Student: The target is killer suppression protein HigA: MDIDFRKRKLEKTFNAQSELLKAYGAPMAKAIMKRMAVLRAARDLGQVPVTPPERRHQLADDRDEQYAVDLAHPKRLIFEVNHDPIPRHEDGGIDLTKVTAITIVEVVDYH

The starting minibinder is: MTIEELEREVFAALRRYARSLRPENREVGEDQARYIREALRDAKRRGDDSPEALEAFREMLRLYLRSGEEAHRFYRRREQ

In silico complex, binder last:
Amino acid sequence: MDIDFRKRKLEKTFNAQSELLKAYGAPMAKAIMKRMAVLRAARDLGQVPVTPPERRHQLADDRDEQYAVDLAHPKRLIFEVNHDPIPRHEDGGIDLTKVTAITIVEVVDYH
Amino acid sequence: MTIEELEREVFAALRRYARSLRPENREVGEDQARYIREALRDAKRRGDDSPEALEAFREMLRLYLRSGEEAHRFYRRREQ
Repeated sequence: MDIDFRKRKLEKTFNAQSELLKAYGAPMAKAIMKRMAVLRAARDLGQVPVTPPERRHQLADDRDEQYAVDLAHPKRLIFEVNHDPIPRHEDGGIDLTKVTAITIVEVVDYH
Repeated sequence: MTIEELEREVFAALRRYARSLRPENREVGEDQARYIREALRDAKRRGDDSPEALEAFREMLRLYLRSGEEAHRFYRRREQ
């Protein structure tokens, strides 16, 4: 998929292994690199596994229509659809097979 | 296609992938191979051999193998 970033600093960190290691440490940087590799290689969001290790799922409440994949515990990678208009089924749900571009929002802790 | 045919395809693909790994890719490649083996074990346990389930597994296999190759190229090109 096409990947953009909400913030330039996040983009610079995520696009350099040395910056990932410095910002997150080796276990988390390795997890980020693996997840980003899957996100880049996927044709669409529907191909991103809902199973471990990714556990891709849609978020709710204050993160409505954002998505997460797991990193190393306790962190998740948050991203959102980068289409205007957002591709949807007739029932209003996002059509993941048509999502080919996403924006990386942030790395968050469960707490 | 049968689950046994899928299993043969998976092990053949993993053997080819292992032979193609450079030392710098070995850790990522071994993790990907482990996830693929775990997913195959889960598919066999479910017993779901519908054409749709087997094709979904093959697409996941291709995605994981491709992602390992892309990770290496992506970060090598960005490191000076």

Tutor: All structures and outcomes here are computed predictions, not measurements.

Student: Binder R78, in the tail, rests against target N15. Would R78S be expected to raise or lower binding?

Tutor: Neither, most likely. Serine touches target Q17 instead, and hydrogen bonds from binder Y75 and E79 disappear, so the tail seems adaptable. The parent stays.

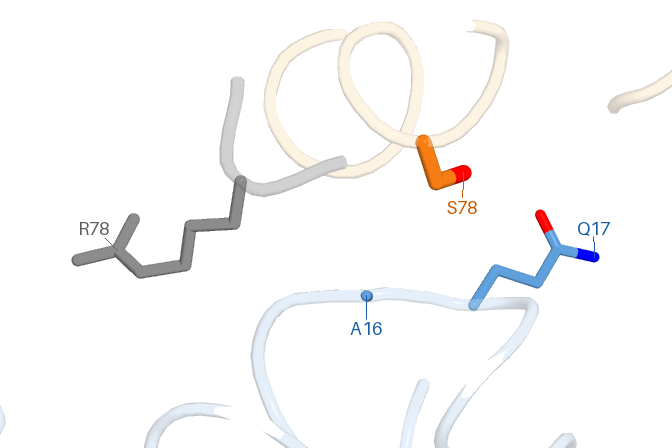
R78S near target A16 and Q17, with the binders overlaid; close-ups show old side chains gray, new ones orange and target residues blue. Only one of the repeated predictions is pictured each time, with dashes for its possible hydrogen bonds; the discussion ignores those that don't recur across predictions.

Student: Binder E79 hydrogen-bonds to the backbone of target Q17. Evaluate E79W.

Tutor: Predicted affinity is essentially unchanged. Tryptophan lies against Q17, while binder R78 gains a hydrogen bond to target N15, perhaps compensating. We keep the parent.

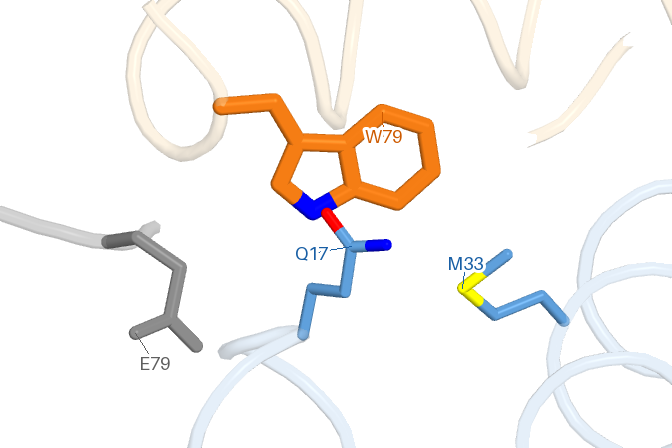
E79W near target Q17 and M33, with the binders overlaid.

Student: Binder Y35, in helix 2, leans on target P53. My colleague thinks Y35P is predicted to bind more poorly. Is it?

Tutor: No, modelled binding is comparable, and the parent stays. Proline usually strains a helix, but here it still meets P53.

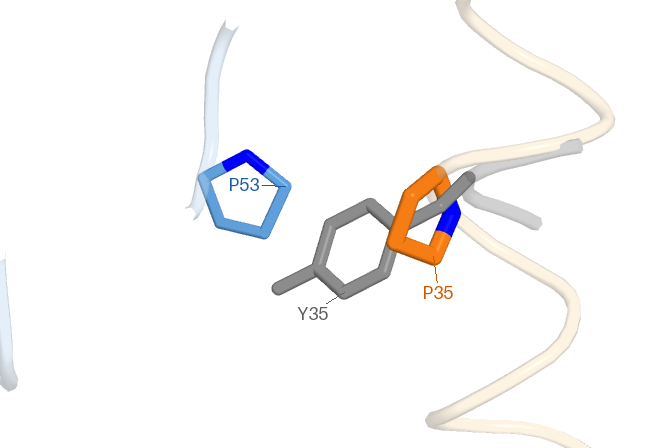
Y35P beside target P53.

Student: Binder E27 forms a salt bridge with target K30. Which way would E27A move predicted binding?

Tutor: Probably neither way. Alanine makes no lasting contact, suggesting this bridge contributes little. The parent remains.

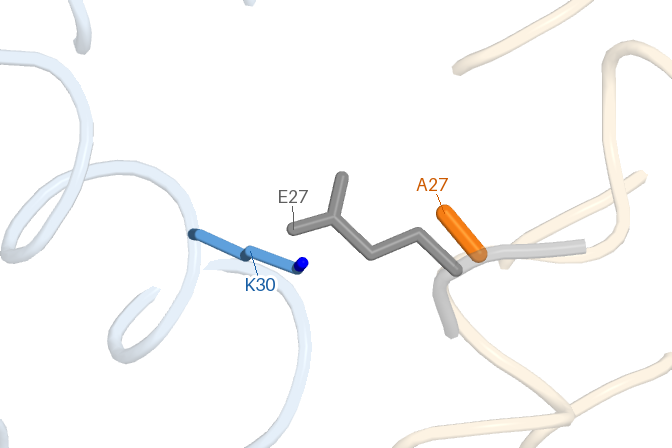
E27A beside target K30.

Student: Binder D31 pairs with target K34, L63 contacts target V38, A41, A42 and Q47, and E79 bonds to Q17. Assess D31Q+L63R+E79Q.

Tutor: Predicted affinity falls, and no reliable bound arrangement emerges. Losing a salt bridge or putting charge on a largely nonpolar patch could explain it, but the mutations cannot be separated. We discard them.

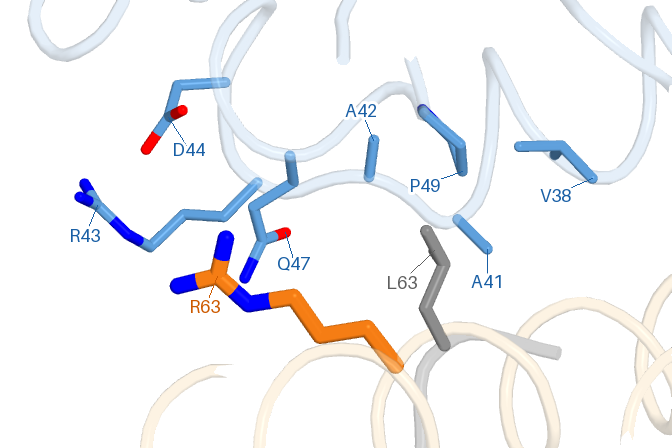
L63R overlaid on the parent's pose, near target V38, A41, A42 and Q47.

Student: Binder Y75 hydrogen-bonds to the backbone of target F14 and touches N15, L20 and M33. Is Y75F expected to be a weaker binder?

Tutor: No, it is predicted to bind far more strongly and becomes the parent. Phenylalanine keeps the packing and adds target A16 and Q17, while binder D31 gains a bridge to K30. Without a hydroxyl to satisfy, the ring may settle more comfortably against nonpolar L20 and M33.

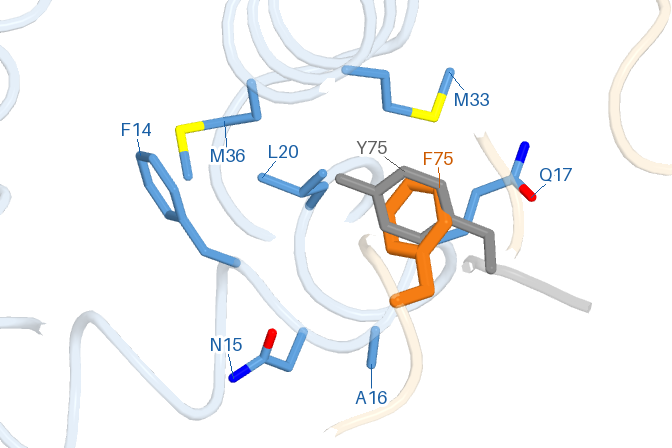
Y75F among target F14, N15, A16, Q17, L20 and M33.

Student: Binder Q32, in helix 2, only grazes target K34 and V38. Is Q32F predicted to raise or lower binding?

Tutor: Raise it, most likely. The ring covers target A37, V38 and K34, plausibly burying nonpolar surface that glutamine left open. This candidate is the new parent.

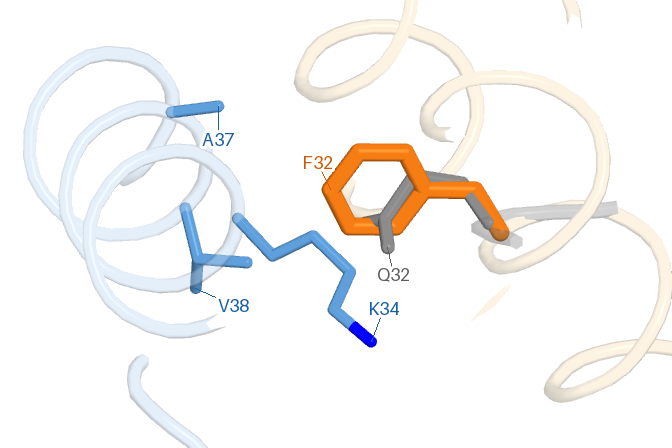
Q32F beside target K34, A37 and V38.

Student: Binder S67, in helix 3, sits against target A37 and V38. What is the effect of S67A?

Tutor: None discernible on predicted affinity. Alanine keeps those contacts, so the hydroxyl appears dispensable. The parent keeps serine.

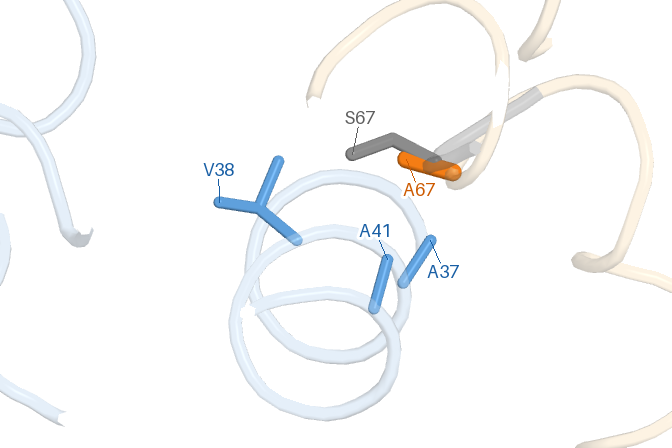
S67A near target A37, V38 and A41.

Student: Binder D31 bridges target K30 and K34, while I36 and R62 make no lasting target contact. My colleague expects D31Y+I36A+R62E to bind more poorly. Do you?

Tutor: Yes, far more poorly in the prediction, so we drop it. Tyrosine touches K34 but cannot replace the salt bridges. That may be the cause, though A36 and E62, still off the target, could affect the binder's fold or charge.

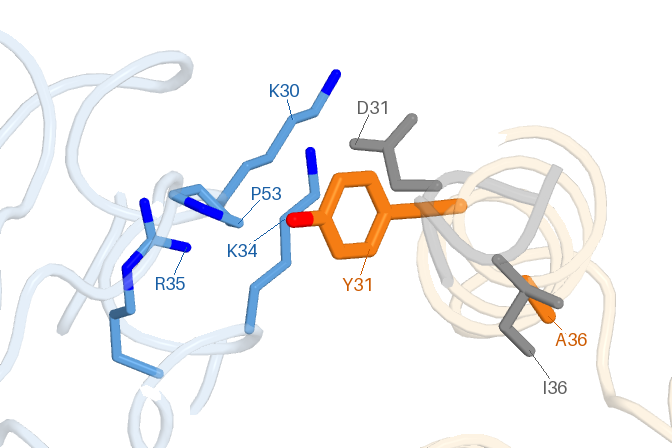
D31Y and I36A, with target K30, K34, R35 and P53.

Student: Binder Y64, in helix 3, contacts target V38 and hydrogen-bonds to E54. Would Y64R be expected to raise or lower binding?

Tutor: It is predicted to lower it sharply. Arginine forms a salt bridge with E54 but leaves V38, suggesting that charge pairing cannot replace the ring's packing. The parent stands.

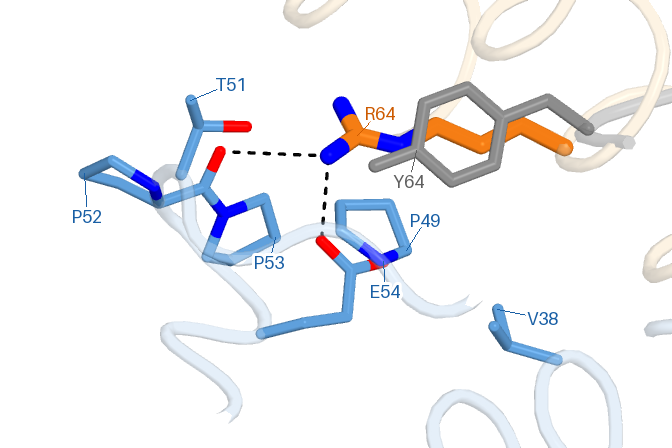
Y64R near target V38, P49 and E54.

Student: Evaluate Y64N at that same site between V38 and E54.

Tutor: Predicted affinity drops steeply, with no dependable docked structure. Asparagine can hydrogen-bond, but is probably too short and polar to span the site. We keep tyrosine.

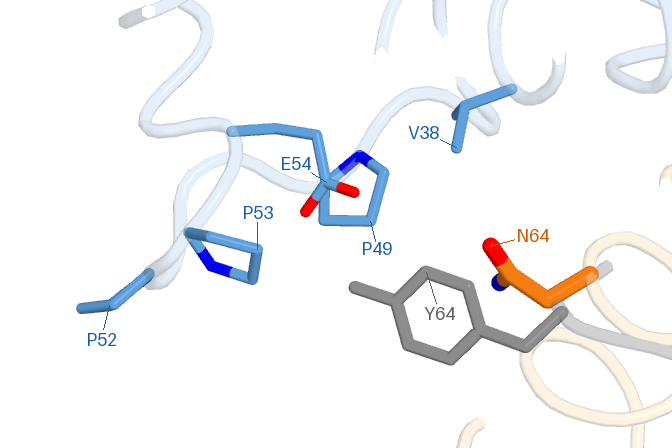
Y64N overlaid on the parent's pose, near target V38, P49 and E54.

Student: Is Y64V, with a nonpolar side chain there, predicted to be weaker than the parent?

Tutor: Yes, much weaker in the model, and it is set aside. Valine makes no sustained target contact. Together, these substitutions suggest the site needs tyrosine's reach and broad face, perhaps also its hydroxyl.

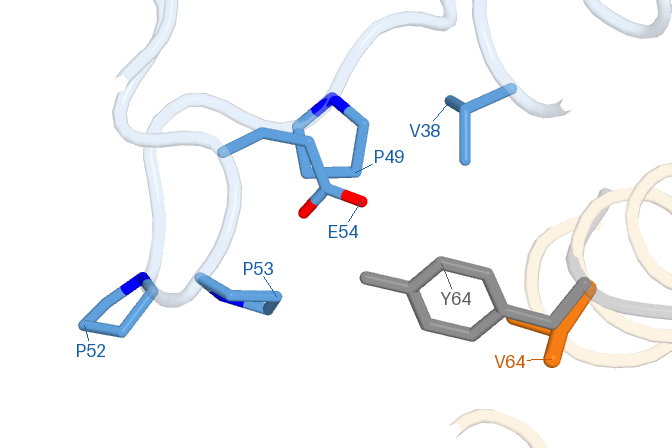
Y64V near target V38, P49 and E54.

Student: Binder L63 now touches target V38, A41, A42 and P49. Should L63M strengthen or weaken predicted binding?

Tutor: Weaken it, most likely, so leucine stays. Methionine keeps those contacts and adds Q47, while binder E70 loses target A37, R40 and A41. The contacts give no clear explanation, though a flexible chain may cost more to hold still.

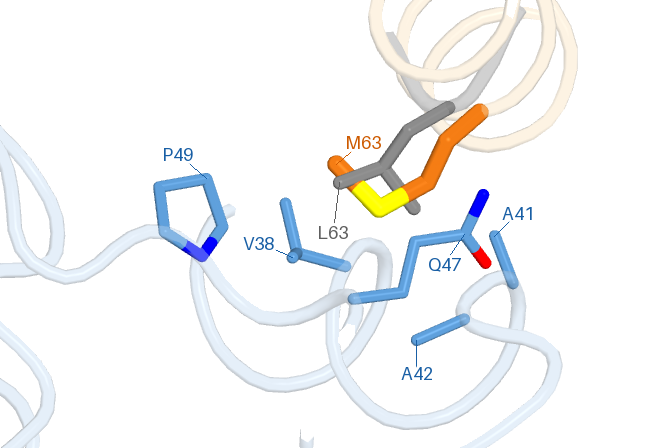
L63M among target V38, A41, A42, Q47 and P49.

Student: Binder V28 skims target K30 and K34, L63 sits on the patch just described, and S67 meets A37 and V38. Assess V28L+L63V+S67A.

Tutor: Predicted affinity increases, making this the parent. L28 lies against target K30, M33 and K34, V63 touches A42 and Q47, and A67 keeps serine's contacts. Binder Y64 also regains P49. S67A alone was neutral, so leucine's longer reach or valine's compact shape may help, but neither is isolated.

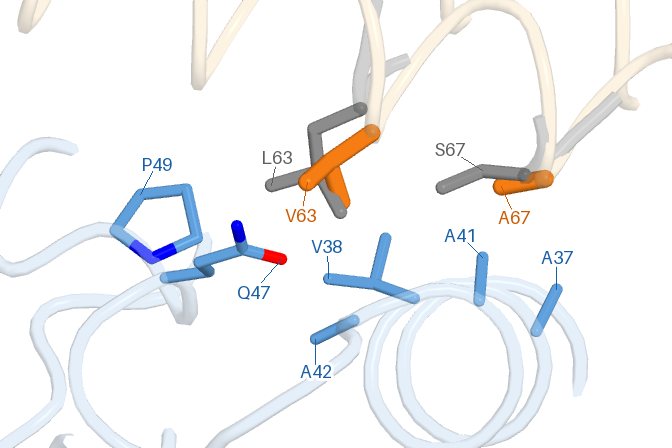
L63V and S67A near target A37, V38, A41, A42, Q47 and P49.

Student: Binder L28 covers target K30, M33 and K34, A67 meets A37 and V38, and F75 now touches L20, M33 and M36. Is my colleague right that L28G+A67K+F75T is expected to bind more poorly?

Tutor: Yes, predicted binding is far weaker, with no trustworthy pose. Glycine and threonine remove nonpolar bulk, and lysine may crowd a tight spot; any could be responsible. The parent stays.

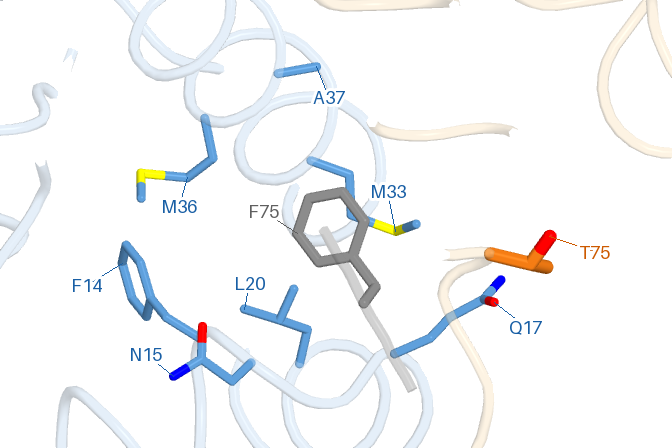
F75T overlaid on the parent's pose, near target L20, M33 and M36.

Student: Binder A39, in helix 2, has no regular target contact. Would A39Y raise or lower predicted binding?

Tutor: Probably neither. Tyrosine reaches target T51, while binder R76 loses a backbone hydrogen bond with Q17, so the changes may cancel. We keep alanine.

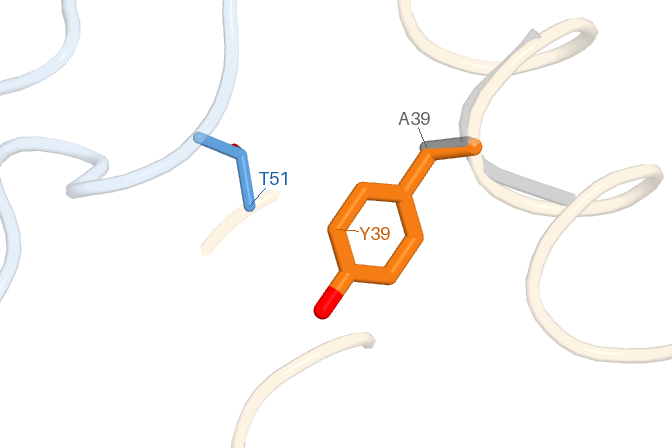
A39Y beside target T51.

Student: Binder V10, in helix 1, and R73, in helix 3, make no lasting target contact, while F75 rests on L20, M33 and M36. Evaluate V10A+R73E+F75Y.

Tutor: Predicted affinity decreases, so the parent stays. Tyrosine shifts toward target N15, A16 and Q17 and leaves M36, while A10 and E73 remain off the target. This fits the earlier preference for phenylalanine, although the other mutations may contribute.

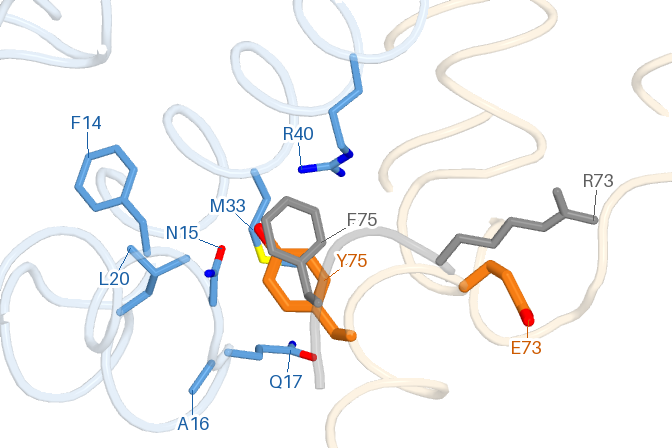
F75Y and R73E, with target N15, A16, Q17, L20, M33 and R40.

Student: Which design is best overall?

Tutor: The one carrying V28L+Q32F+L63V+S67A+Y75F, predicted to bind far better than the start: MTIEELEREVFAALRRYARSLRPENRELGEDFARYIREALRDAKRRGDDSPEALEAFREMLRVYLRAGEEAHRFFRRREQ

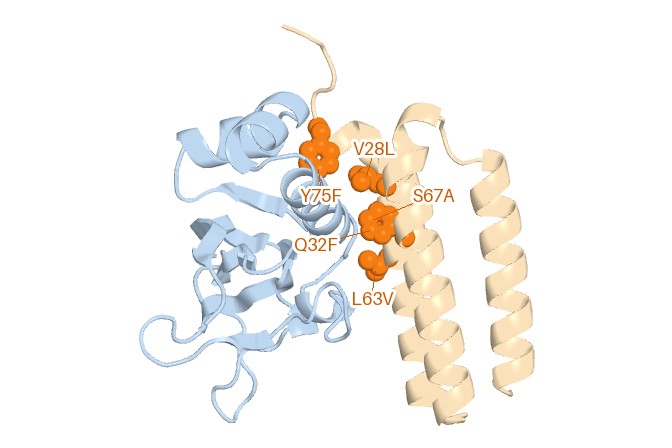
The final complex, with the target pale blue, the binder pale orange and mutated side chains as orange spheres.

Student: What does this target want from a binder?

Tutor: The predictions favor aromatic packing at well-defined sites: binder F75 against target L20, M33 and M36, F32 over K34, A37 and V38, and Y64 spanning V38, P49 and E54. These have the clearest support from single mutations.

Predictions for combined mutations also favor leucine at binder position 28, valine at 63, a small residue at 67, and an acid at 31 facing target K30 and K34. Binder positions 27, 35, 39, 78 and 79 tolerate the single mutations tried.

The predictions argue against shrinking or charging Y64, restoring the hydroxyl at 75, or placing methionine at 63, and more tentatively against long, charged residues at 63 or 67. An added contact or salt bridge does not by itself mean stronger predicted binding.